# Mutating a minibinder against an mRNA interferase

The target was an mRNA interferase from Sphingobacteriaceae.

Target sequence: MIIKKYEIWIADLNPGLGTEPGKIRPVLIVQNDLLHQLNHISTIVCPISSQKRGISELRIAVKESVTNGLKKPSSIVIDQIKAVDLSRLKEKIGVLEEKYEKEIKKAISLILDI

Starting binder sequence: MTPIEREYVELAREYGYNPDNPRMREFALDWVRRALRRRGSDSLESIYEASVAFFESIWDGPD

Computed backbone of the complex, before any changes:
């Protein structure tokens, strides 16, 4: 399985147990590609939401496009950054356009105090 | 091909996903089967509604 930083994937973020179905969402991969090249069994993602909430430094607005594969105007939810096992990534739908990367880096640095 | 599988293939194409992606397909079918168990119905109408719910839920944001 090949994944790269800033790809957008459909992921299972909360696997169902018993009779509850899992939670499925688009996610942005933010983990350093060095770890992907080393066959690391997990990656780090930010969920993507189409819910209309106030835009903040920790929610980065992204316009849907053929390139990124999003179907609706969306936000990258930086403060919900999390590690997921690679088995939770189901389908690559696109790649985030480079124009957003500065904002994402700034937001991640803010929440990690680096 | 089961009615659940047939519905998934048709809706995946309609929503713009690859119906032949095994990771997505296996996950979607499991999700829909669990939803049908909770409804207590496997009618064609229930299969369609649960399958639509799967694809629509992708874009719902958590809080």
């Amino acid at each position: 399985m090949i994944i790269k930083k800033y790809e957008i994937w459909i992921a299972d973020l909360n696997p169902g147990l018993g009779t509850e179905p899992g939670k499925i969402r688009p996610v942005l991969i933010v983990q350093n590609d060095l770890l992907h090249q080393l066959n690391h069994i997990s990656t780090i993602v930010c969920p993507i939401s189409s819910q209309k909430r106030g835009i903040s430094e920790l929610r980065i607005a992204v316009k849907e496009s053929v390139t990124n594969g999003l179907k609706k105007p969306s936000s990258i939810v930086i403060d919900q950054i999390k590690a997921v096992d690679l088995s939770r990534l189901k389908e690559k739908i696109g790649v985030l356009e480079e124009k957003y990367e500065k904002e994402i880096k700034k937001a991640i640095s803010l929440i990690l105090d680096i | 091909m089961t009615p659940i599988e047939r519905e998934y293939v048709e809706l995946a194409r309609e929503y713009g996903y690859n119906p032949d992606n095994p990771r997505m397909r296996e996950f979607a079918l499991d999700w829909v089967r669990r939803a049908l168990r909770r409804r207590g119905s496997d009618s064609l109408e229930s299969i369609y509604e649960a399958s639509v719910a799967f694809f629509e839920s992708i874009w719902d944001g958590p809080d």

All structures and effects below came from computational prediction, and none was confirmed by experiment.

## Variant 1: N to H at position 18, R to L at position 34

Mutating the binder from N to H at position 18 and R to L at position 34 decreased predicted affinity relative to the starting baseline. Loop residue N18 had made a backbone hydrogen bond to target E91, while R34 in helix 2 had hydrogen-bonded to the backbone of target G16 and G18. Leucine's side chain cannot do this, but the variant could not be placed reliably, and neither mutation could be blamed alone.

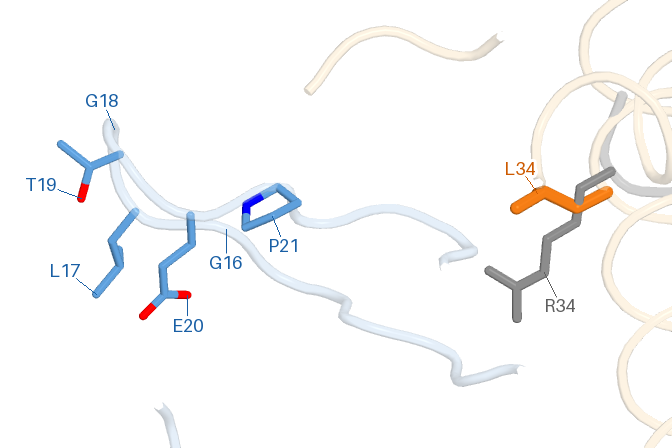
R to L at position 34 near target G16 through P21, with the old side chain gray, the new one orange and target residues blue. Here and below, any dashes link polar atoms that lie close in one sampled model; a bond that most other predictions lack is treated as absent in the text.

## Variant 2: R to L at position 38

The mutation R to L at position 38 was predicted to be neutral and was not kept. In helix 2, arginine had hydrogen-bonded to the backbone of target T19 and rested against target P21. Leucine retained only the proline contact, while binder R34 gained contact with target E20. The hydrogen bond therefore seemed dispensable.

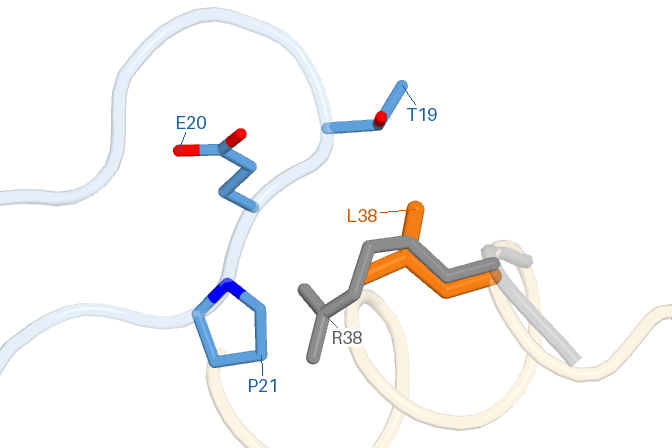
R to L at position 38, beside target T19, E20 and P21.

## Variant 3: Y to S at position 15, N to Y at position 18

Predicted affinity decreased sharply with Y to S at position 15 and N to Y at position 18. Binder Y15 in helix 1 had only grazed target K71, and binder N18 had made its backbone hydrogen bond to target E91. No trustworthy complex emerged, so the cause remained unresolved.

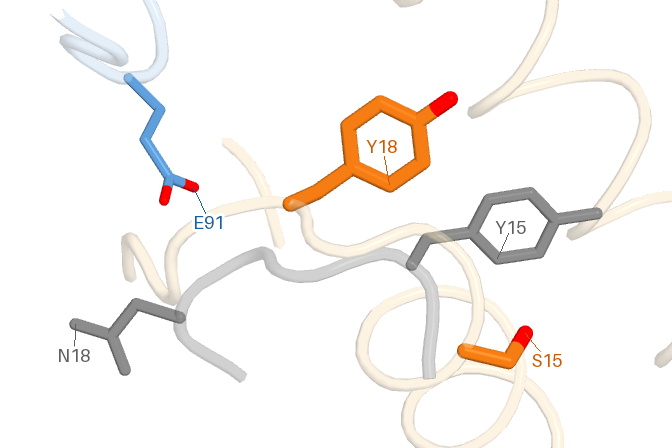
N to Y at position 18 and Y to S at position 15, overlaid on the baseline's pose with target E91.

## Variant 4: F to W at position 27

Changing F to W at position 27 was predicted to be strongly deleterious. This helix 2 phenylalanine had lain against target D12, I24 and K90. The larger indole ring may not have fitted among them, although the variant's placement was too uncertain to show a clash.

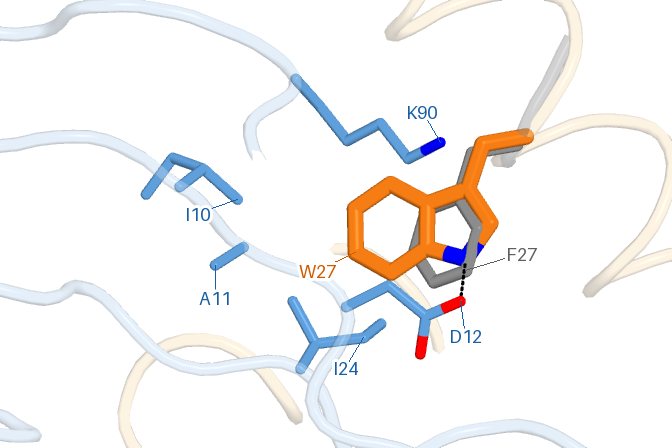
F to W at position 27, among target I10, D12, I24 and K90.

## Variant 5: D to Q at position 63

With D to Q at position 63, predicted affinity decreased. The binder's terminal aspartate had formed salt bridges with target R53 and R59, whereas glutamine merely brushed target R25, S49 and Q51. A neutral amide cannot form a salt bridge, so the missing negative charge was the likely cause.

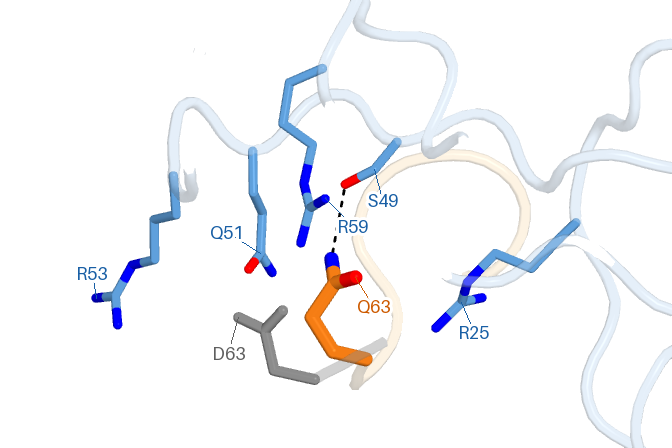
D to Q at position 63, with target R25, S49, Q51, R53 and R59.

## Variant 6: M to N at position 24

The mutation M to N at position 24 was predicted to be very harmful. From helix 2, methionine had nestled against target I10, I24 and K90. The variant had no dependable binding geometry, but a short, polar amide was plausibly a poor partner for the hydrophobic isoleucines.

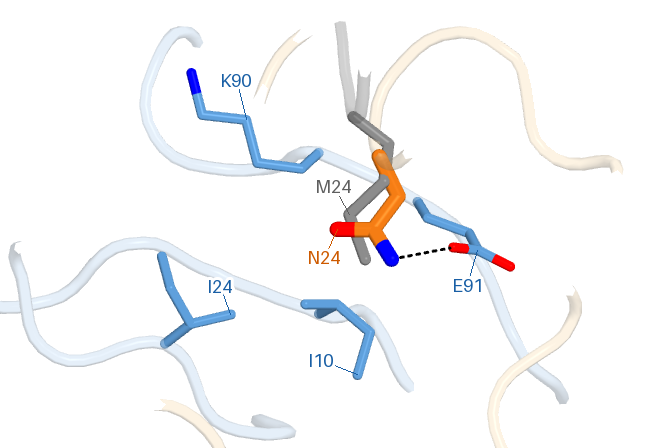
M to N at position 24, near target I10, I24, K90 and E91.

## Variant 7: R to E at position 23, W to R at position 31

Combining R to E at position 23 with W to R at position 31, both in helix 2, decreased predicted affinity. Binder R23 had contacted target M1 and K90 and hydrogen-bonded to the backbone of target S87 and L89; glutamate only skimmed K90. Binder W31 had covered target P21 and G22 and hydrogen-bonded to the G22 backbone; arginine instead formed a salt bridge with target D12.

Binder R34, R38 and S57 also lost contacts. The new charge pair apparently did not compensate, though the mutations' separate costs were unknown.

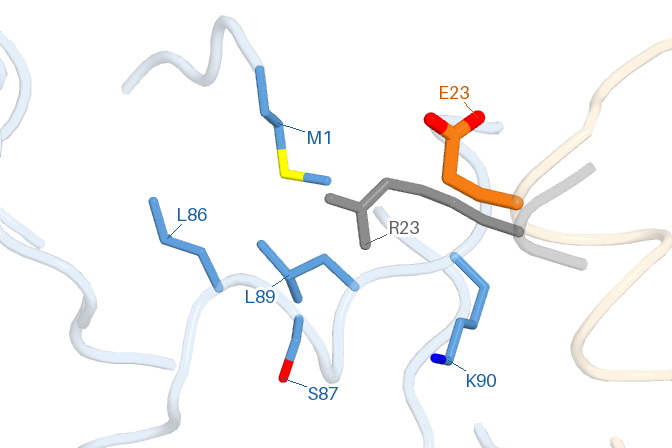
R to E at position 23, facing target M1, S87, L89 and K90.

## Variant 8: G to L at position 61

Predicted affinity hardly moved with G to L at position 61, so the starting design remained the baseline. The loop glycine had lightly touched target R25, S49 and Q51, while leucine settled against target R25, P26, S49 and S50. Binder W59 also gained a backbone hydrogen bond to target K72. However, binder Y17 lost contact with target I93, and binder S57 lost its backbone hydrogen bond to target R25, perhaps cancelling the gains.

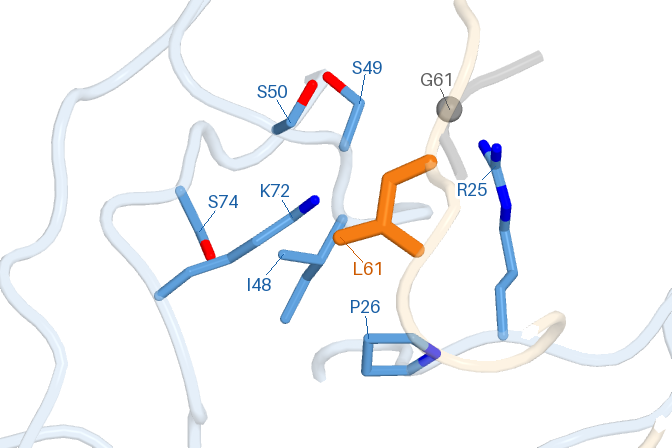
G to L at position 61, alongside target R25, P26, S49 and S50.

## Variant 9: F to L at position 27

Changing F to L at position 27 increased predicted affinity, and this variant became the baseline. Leucine kept phenylalanine's contacts with target D12, I24 and K90, while binder M24 lost contact with target K90 and binder F54 with target I24. These contacts did not explain the gain. Together with the tryptophan result, it suggested that the site preferred a smaller hydrophobic side chain.

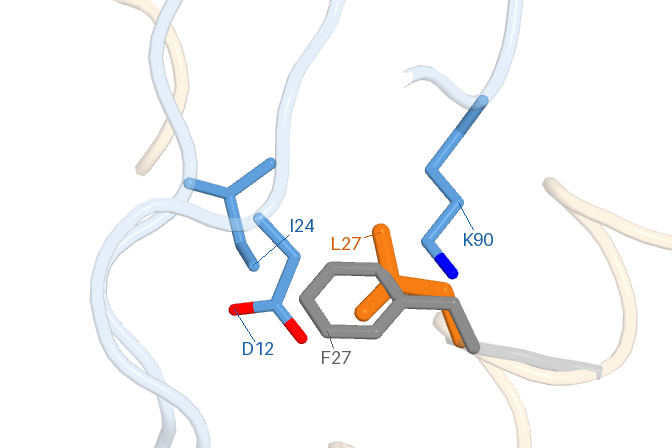
F to L at position 27, against target D12, I24 and K90.

## Variant 10: D to N at position 60

The mutation D to N at position 60 was predicted to be harmless, but offered no clear gain and was not adopted. This helix 3 residue exchanged a salt bridge with target K72 for a hydrogen bond to the same lysine. Here, unlike at position 63, an amide seemed an adequate substitute for the charge.

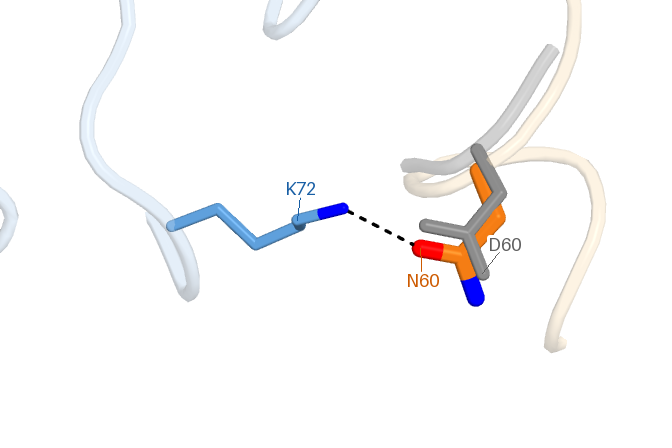
D to N at position 60, next to target K72.

## Variant 11: E to A at position 49

Predicted affinity increased with E to A at position 49, which joined L27 in the baseline. Neither residue at this helix 3 position touched the target consistently, although binder F54 regained contact with target I24. Alanine favors helices and may have helped seat this one, but any such benefit was indirect.

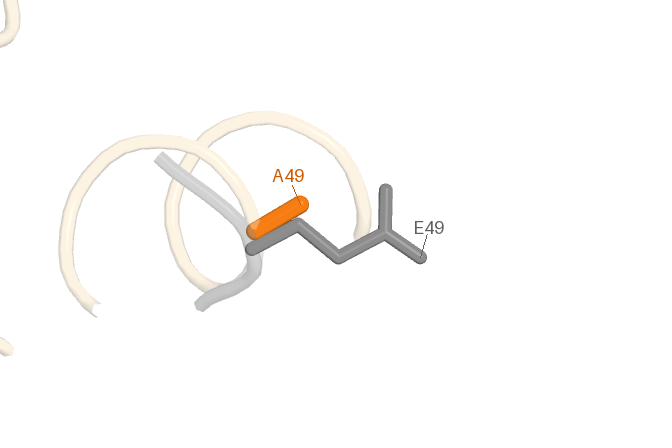
E to A at position 49, with no target residue close enough to draw.

## Variant 12: N to T at position 21

A large decrease in predicted affinity followed N to T at position 21. The loop asparagine had hydrogen-bonded to target E91 and the backbone of target K90, whereas threonine simply leaned on E91. Elsewhere, a backbone hydrogen bond formed between binder G61 and target R25, and another broke between binder Y15 and target K71. Threonine's shorter, branched side chain probably could not reproduce the amide's geometry.

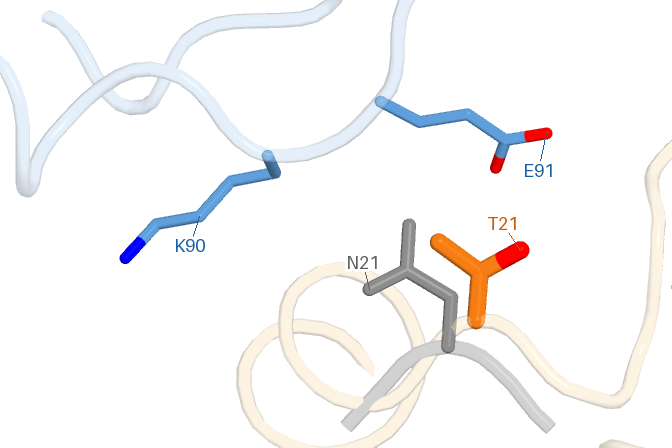
N to T at position 21, beside target K90 and E91.

## Variant 13: N to K at position 21, I to L at position 58

Together, N to K at position 21 and I to L at position 58 were predicted to be highly deleterious. Lysine removed the amide that had bonded to target K90 and E91, and leucine reshaped a helix 3 side chain that had touched target I10 and I24. Variant 12 made position 21 a plausible cause, but the complex was too uncertain to interpret, and position 58 was not tested alone.

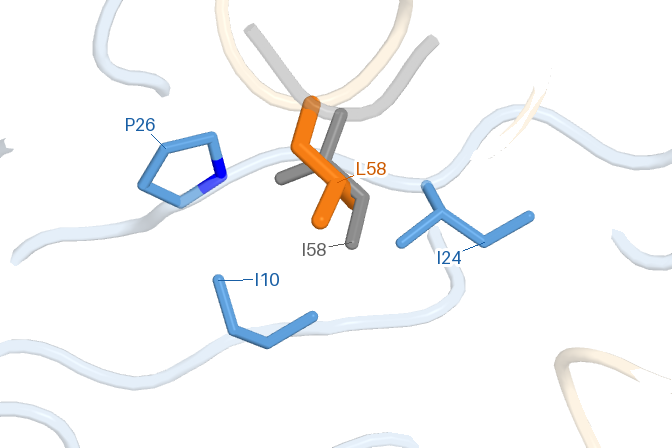
I to L at position 58, near target I10, I24 and P26.

## Variant 14: Y to F at position 17, A to L at position 35

Pairing Y to F at position 17 with A to L at position 35 was predicted to be beneficial, and both entered the baseline. Without its hydroxyl, the loop's aromatic ring still contacted target I10 and E91 but exchanged target K71 for I93. In helix 2, leucine reached target P21, where alanine had made no lasting contact.

Binder D60 and G61 also gained contacts, while binder Y15 lost its backbone hydrogen bond to target K71. Better hydrophobic packing at either mutated site could have explained the gain.

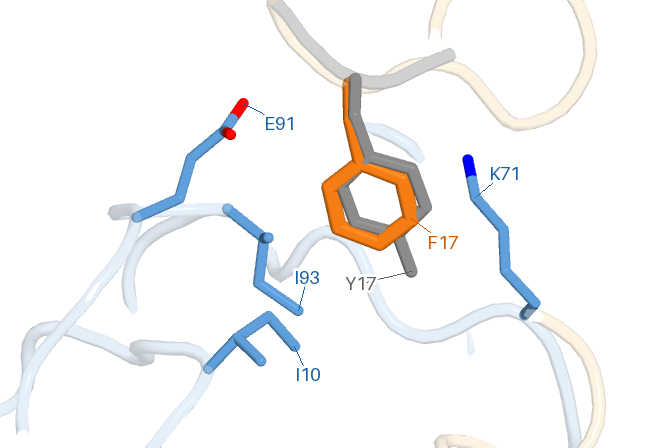
Y to F at position 17, among target I10, K71, E91 and I93.

## Variant 15: N to T at position 21

On the updated baseline, N to T at position 21 again decreased predicted affinity steeply. Threonine touched target E91 but lacked asparagine's hydrogen bonds to target K90 and E91. This time, binder M24 gained contact with target K90 and binder R34 lost contact with target T19. Because the surrounding changes differed from those in variant 12, the missing hydrogen bonds were the likeliest shared cause.

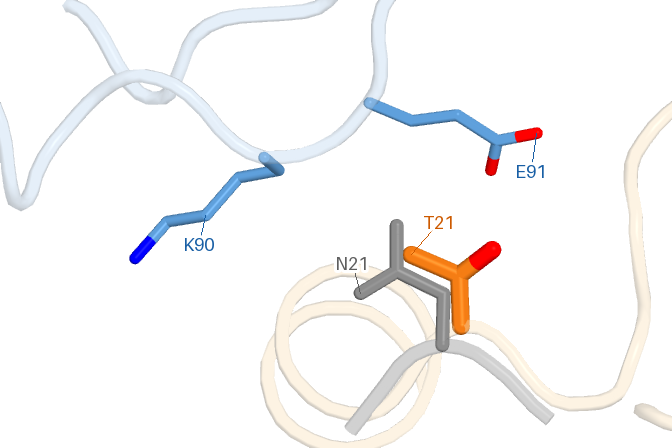
N to T at position 21, shown with target K90 and E91.

## Variant 16: L to V at position 29, D to N at position 60

The combination of L to V at position 29 and D to N at position 60 was predicted to be helpful, and both were kept. Position 29 in helix 2 had no persistent target contact before or after. Binder N60 preserved packing against target K72 and a backbone hydrogen bond to target Q51, while a hydrogen bond replaced the K72 salt bridge.

Binder M24 gained contact with target K90 and E91, and binder R23 and W59 lost some packing. Since N60 had been neutral on an earlier baseline, V29 or the changed context may have mattered, but neither was isolated.

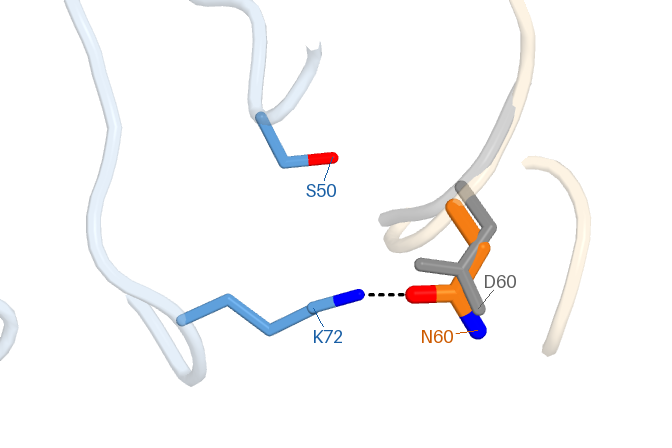
D to N at position 60, near target S50 and K72.

## The resulting design

Variant 16 was the best overall, with a large increase in predicted affinity over the start and a confidently modelled interface. Its new residues were F17, L27, V29, L35, A49 and N60.

Final binder sequence: MTPIEREYVELAREYGFNPDNPRMRELAVDWVRRLLRRRGSDSLESIYAASVAFFESIWNGPD

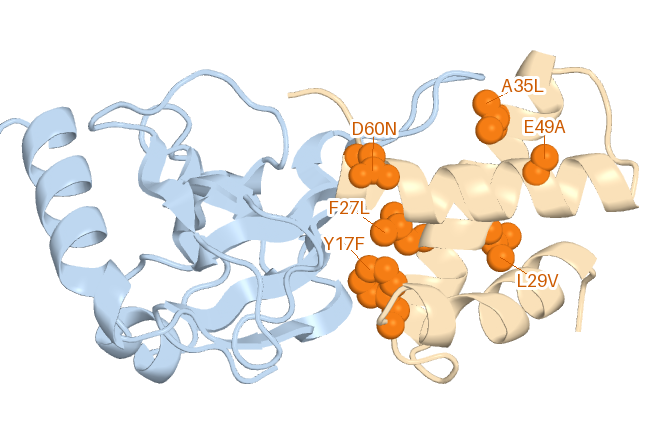
The whole final complex, with the target pale blue, the binder pale orange and side chains that differ from the start as orange spheres.

## What this target wanted from a binder

The predictions favored hydrophobic side chains over target I10, I24 and I93, supplied by binder F17, M24, L27, F54, I58 and W59. Size appeared to matter at position 27, where leucine outperformed phenylalanine and tryptophan fared far worse. Binder W31 and L35 covered target P21, although neither was tested alone.

Among polar contacts, the predictions favored asparagine at binder position 21, bonded to target K90 and E91, and a negative charge at position 63, facing target R53 and R59. Binder positions 38, 60 and 61 tolerated the substitutions tried, and alanine at position 49 helped without steady target contact.

The changes to avoid, according to the predictions, were threonine at position 21, a short polar residue at 24, extra bulk at 27 and loss of the charge at 63. Replacing binder N18, R23, W31, R34 or I58 also warranted caution, though that evidence came only from paired mutations.